The target is the DNA polymerase beta domain protein region from Thermoprotei.

Target sequence: MVDSRLKLLREWKKVVQVFASIVKMLYPESEVYLFGGAAEKRLTVLSDIDVMVVLRERVTPEKRVEVIARIWETLEKAGIPPYYPLEIHVVDPKTLEEYKRRGAKLIKLA

Starting nanobody, numbered sequentially along the chain: EVQLVESGGGVVQPGGSLRLSCVASRITFRLPLVAWYRQTPGNQRDWLATITSRDSIKYADSVKGRFTVSRDNAKNTVYLQMNSLRPEDTALYYCRDRARHYWGQGTLVTVSS

All structures and binding outcomes here are predictions, with no laboratory measurements behind them.

Q: What happens when the binder's CDR1 changes from leucine 33 to serine?

A: Computed binding goes down relative to the starting design, which remains the running best. Leu33 rests against Ala69 and Trp72 on a target helix, whereas the mutant has no reliable pose. Serine is probably too small and polar to cover this hydrophobic patch.

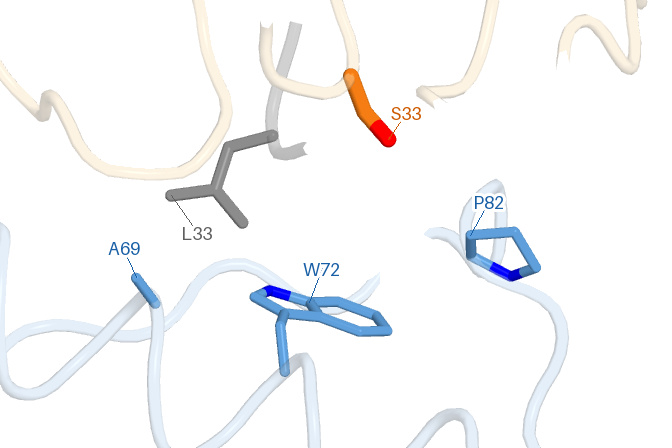
Leucine 33 to serine near target Ala69, Trp72 and Pro82, with the old side chain gray, the new one orange and target residues blue. In every panel, a dashed line is a polar contact in that particular model; only those that persist from model to model count as bonds in the text.

Q: What about arginine 30 to tyrosine, also in CDR1?

A: This design underperforms the running best in silico. Arg30 lies against target Val65, and with tyrosine the binder cannot be placed with confidence. A rigid ring may fit here less easily than arginine's flexible chain.

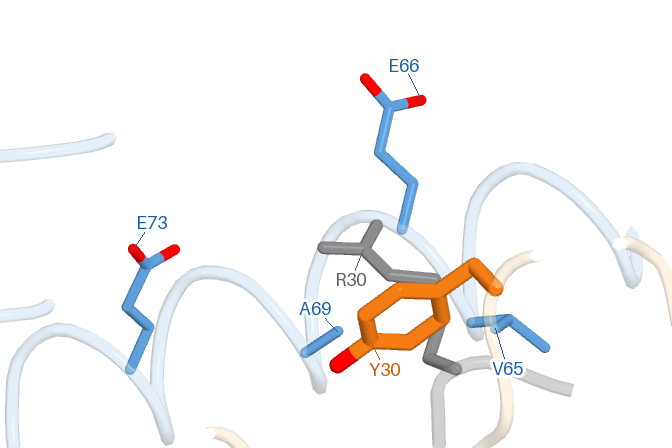
Arginine 30 to tyrosine beside target Val65, Glu66, Ala69 and Glu73.

Q: How does serine 53 to alanine, in CDR2, fare?

A: Computed binding drops. Ser53 touches target Glu73 and hydrogen bonds to Glu76 through both backbone and side chain, while the mutant's pose is uncertain. Alanine lacks the hydroxyl, which suggests that a hydrogen bond donor is useful beside these acids.

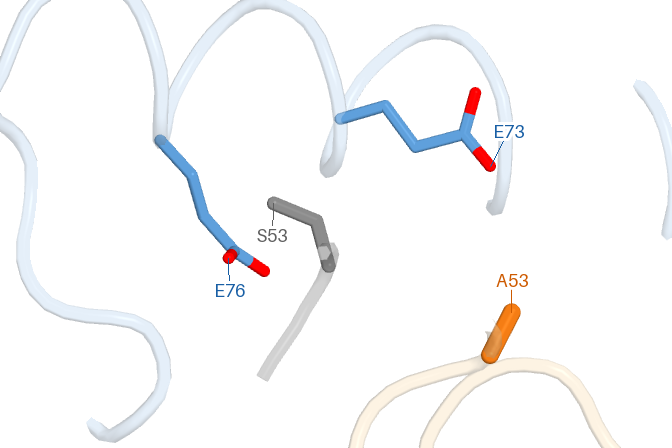
Serine 53 to alanine, overlaid on the earlier pose, with target Glu73 and Glu76.

Q: Suppose CDR1 takes both isoleucine 27 to leucine and leucine 33 to tyrosine?

A: The pair underperforms in silico. Ile27 only grazes target Glu62, Leu33 sits on Ala69 and Trp72, and no dependable pose emerges once they are replaced. Tyrosine may be too bulky for that patch, but the effects of the two mutations cannot be separated.

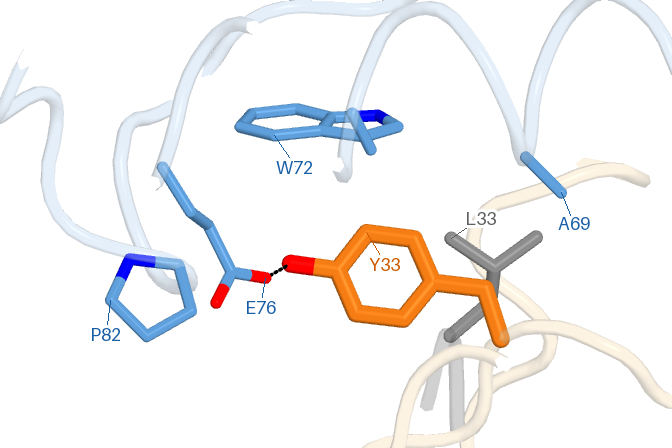
Leucine 33 to tyrosine among target Ala69, Trp72, Glu76 and Pro82.

Q: What comes of leucine 33 to alanine together with threonine 50 to valine in CDR2?

A: Computed binding falls below the running best, and the pose is unresolved. Alanine has less surface than leucine to offer target Ala69 and Trp72, while valine removes the hydroxyl of Thr50, which brushes target Pro82 and Tyr83. Either change could be responsible.

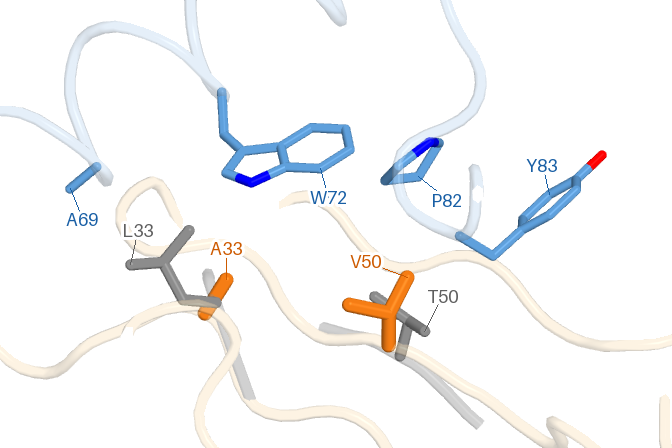
Leucine 33 to alanine and threonine 50 to valine, with target Ala69, Trp72, Pro82 and Tyr83.

Q: And threonine 50 to glutamine on its own?

A: It underperforms in silico and yields no trustworthy pose. The faint contact of Thr50 with the target loop at Pro82 and Tyr83 does little to explain this, though the longer glutamine might crowd the loop.

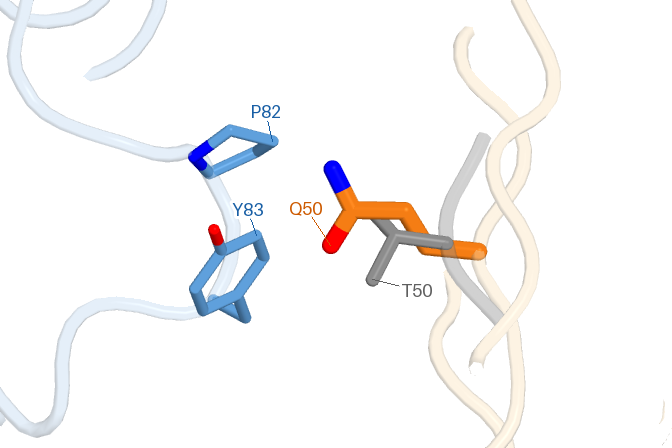
Threonine 50 to glutamine, superposed on the earlier pose, near target Pro82 and Tyr83.

Q: What is the effect of proline 32 to leucine in CDR1 plus serine 53 to arginine?

A: Computed binding is about level, so the starting design stays the running best. Pro32 has no stable contact, whereas Leu32 reaches target Val65, Glu66 and Ala69. Arg53 trades serine's hydrogen bonds to Glu76 for a salt bridge with Glu73.

Elsewhere, binder Trp47 meets Pro82 and binder Lys58 pairs with Glu76, but binder Arg96 loses its salt bridge to Glu87. The gains and losses may cancel.

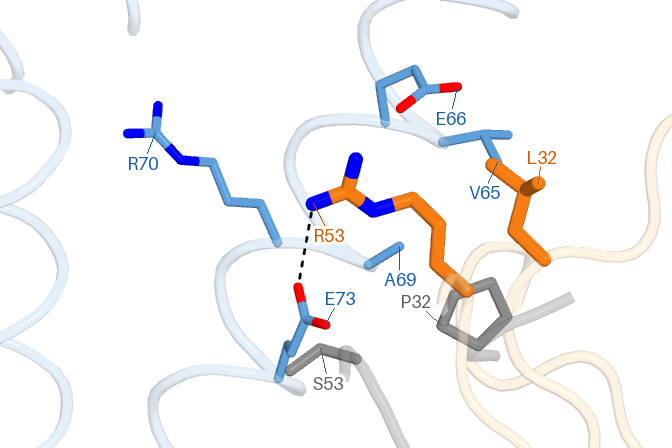
Proline 32 to leucine and serine 53 to arginine, with the old binder overlaid on the new pose, beside target Val65, Glu66, Ala69, Arg70 and Glu73.

Q: How does CDR3 respond to arginine 98 to leucine with histidine 101 to serine?

A: Down goes computed binding. Arg98 lies on target Trp72 and hydrogen bonds to the backbone of Pro82, Tyr84 and Leu86, while His101 touches target Glu87 and His89. The mutant has no well-defined pose. Leucine cannot make those hydrogen bonds and serine has a shorter reach, so both losses may matter.

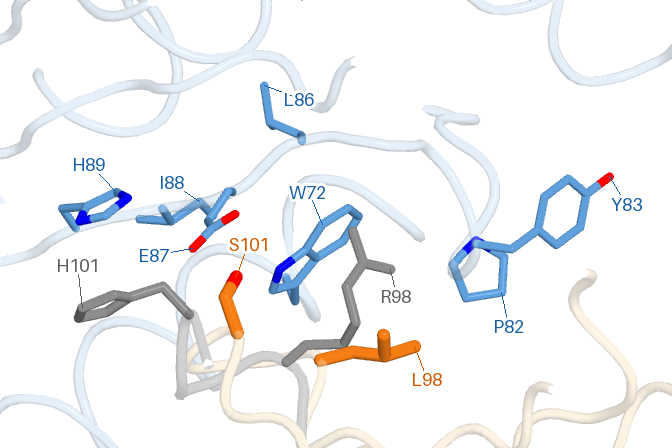
Arginine 98 to leucine and histidine 101 to serine, set on the earlier pose, with target Trp72, Pro82, Tyr83 and Leu86 through His89.

Q: What follows from threonine 52 to phenylalanine in CDR2 and alanine 99 to threonine in CDR3?

A: This design outperforms the start by a wide margin in silico and becomes the running best. Thr52 only skims target Glu76 and Pro82, but Phe52 packs against both, as well as Trp72 and Glu73. Thr99 keeps alanine's contacts with target Val65 and Ile68 and adds Ala69.

Binder Trp47 also gains Pro82, Ser53 hydrogen bonds to Glu73, and Lys58 forms a salt bridge with Glu76. The larger side chains probably fill space along the helix, though their separate shares are unknown.

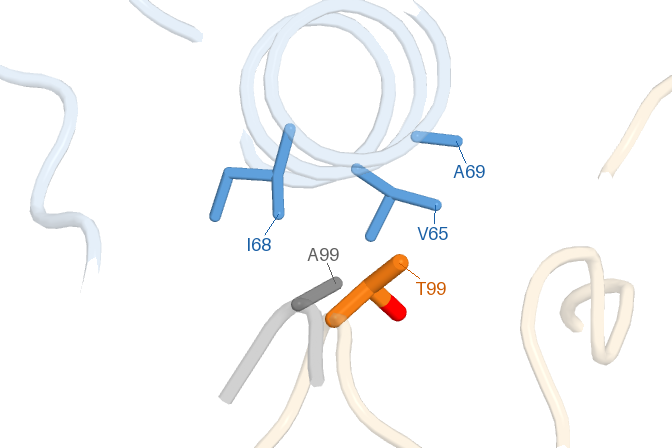
Alanine 99 to threonine against target Val65, Ile68 and Ala69.

Q: On that background, what about arginine 98 to valine with histidine 101 to glutamate?

A: Computed binding declines, and the binder adopts a different pose. Arg98's hold on target Trp72 and the backbone of Pro82 and Tyr84 disappears, and Val98 touches target Arg102 instead. His101 lies against target Glu87, whereas Glu101 finds no lasting partner. Lost hydrogen bonds and repulsion from Glu87 are both plausible causes.

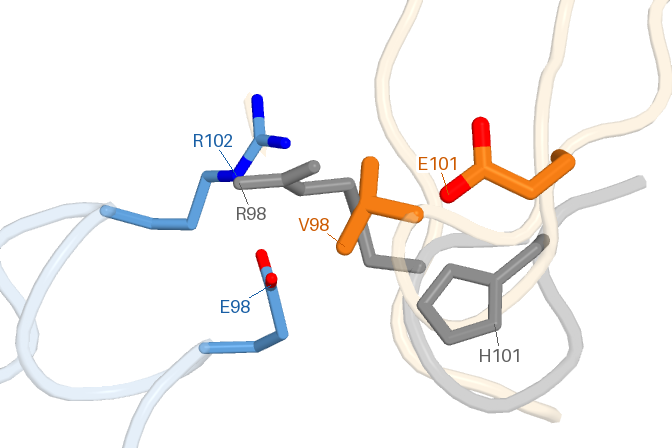
Arginine 98 to valine and histidine 101 to glutamate, with the old binder overlaid on the new pose, near target Glu98 and Arg102.

Q: What does leucine 33 to glutamate do?

A: It underperforms the running best heavily in silico. Leu33 leans on target Trp72, and the mutant cannot be positioned reliably. Burying a negative charge on a hydrophobic patch near target Glu73 is likely costly. Taken together, the substitutions here point to a need for a medium-sized nonpolar side chain.

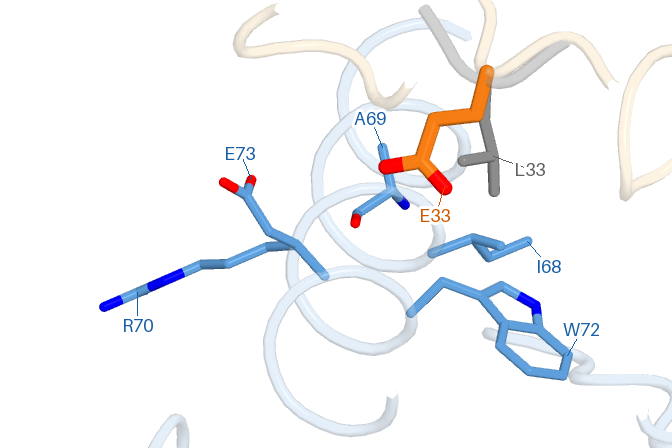
Leucine 33 to glutamate, placed on the earlier pose, beside target Ile68, Ala69, Arg70, Trp72 and Glu73.

Q: How about arginine 54 to methionine in CDR2?

A: Computed binding is essentially unchanged, and the running best stands. Arg54 forms a salt bridge with target Glu73 but sits near the like charge of target Arg70. Met54 simply rests on Glu73, and binder Thr99 gains a backbone hydrogen bond to target Arg64. Giving up both an attraction and a repulsion may be an even trade.

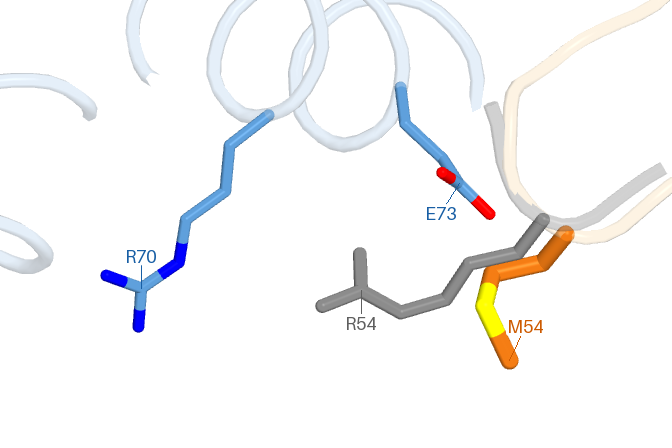
Arginine 54 to methionine beside target Arg70 and Glu73.

Q: What happens with serine 56 to arginine, in the same loop?

A: Computed binding goes up, making this the running best. Ser56 hardly reaches target Glu73, while Arg56 forms a salt bridge with Glu76. A long, positive side chain appears to suit this acidic stretch, even though binder Phe52 loses contact with Pro82.

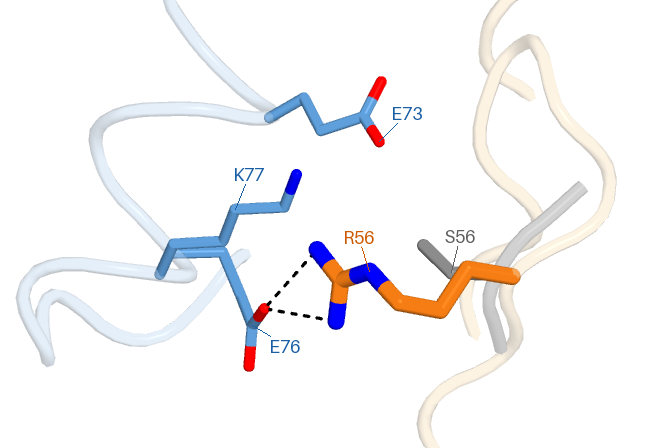
Serine 56 to arginine near target Glu73, Glu76 and Lys77.

Q: Next, what about phenylalanine 52 to methionine?

A: The design underperforms the running best in silico. Both residues contact target Glu73 and Glu76, so the partners at this position do not explain the drop. Binder Ser53 gains a backbone hydrogen bond to Glu73, while Leu33 loses Ala69. The rigid ring may seat the binder better than a flexible chain does.

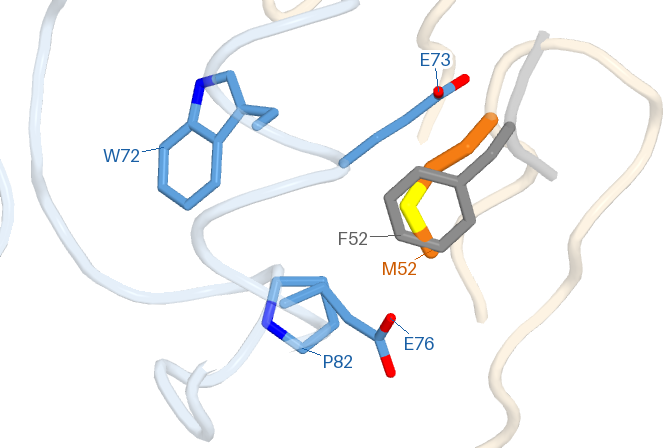
Phenylalanine 52 to methionine among target Trp72, Glu73, Glu76 and Pro82.

Q: How does arginine 56 to phenylalanine compare?

A: Computed binding goes down. Phe56 touches target Glu76 but cannot replace arginine's salt bridge, and binder Lys58 loses contact with Pro82. Since arginine outperforms both serine and phenylalanine in silico, charge probably matters more here than bulk.

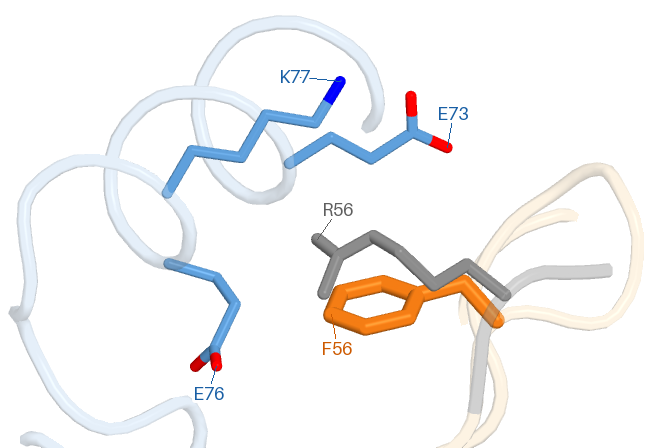
Arginine 56 to phenylalanine near target Glu73, Glu76 and Lys77.

Q: What results from arginine 54 to serine?

A: This design outperforms the running best in silico and takes its place. With Arg56 present, Arg54 has no consistent target contact, whereas Ser54 hydrogen bonds to Glu73. Binder Lys58 loses contact with Pro82. Serine may help by supplying a short, uncharged donor, which the methionine tested on the earlier background cannot.

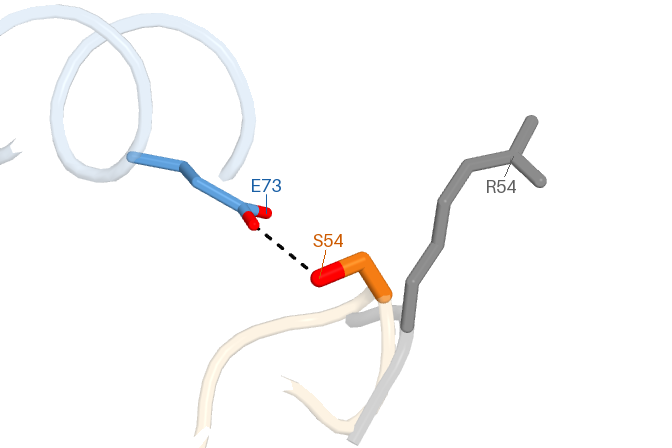
Arginine 54 to serine beside target Glu73.

The best design overall carries threonine 52 to phenylalanine, arginine 54 to serine, serine 56 to arginine and alanine 99 to threonine. Its computed binding is far above that of the start, and its interface is predicted with confidence.

Final sequence: EVQLVESGGGVVQPGGSLRLSCVASRITFRLPLVAWYRQTPGNQRDWLATIFSSDRIKYADSVKGRFTVSRDNAKNTVYLQMNSLRPEDTALYYCRDRTRHYWGQGTLVTVSS

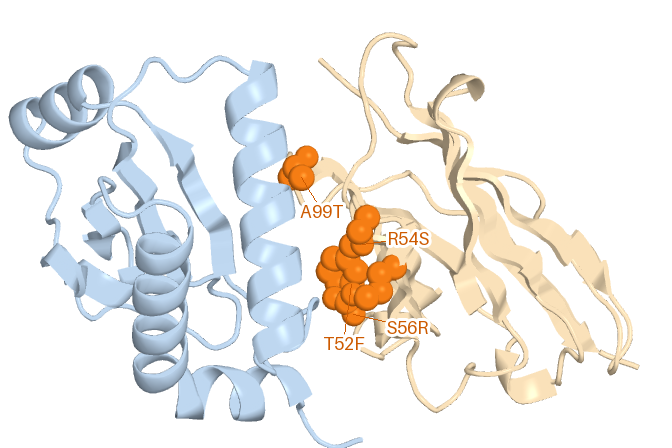
The whole final complex, with the target pale blue, the binder pale orange and side chains that differ from the start as orange spheres.

Q: What does this target want from a binder?

A: The predictions favor close packing on the helix face formed by target Val65, Ile68, Ala69 and Trp72, supplied by binder Pro32, Leu33, Thr99 and Arg100. At target Glu73 and Glu76, they favor an aromatic ring at binder position 52, a small hydrogen bond donor at 54 and positive charge at 56, supported by Lys58.

They also favor keeping binder Arg98, which links Trp72 to the target's loop backbone, and His101 against Glu87, although these are only tested together. Binder Trp47 and Thr50 cover the loop at Pro82.

The changes to avoid, by these predictions, are small polar or acidic residues at 33, tyrosine at 30, glutamine at 50, methionine at 52, alanine at 53 and an uncharged ring at 56.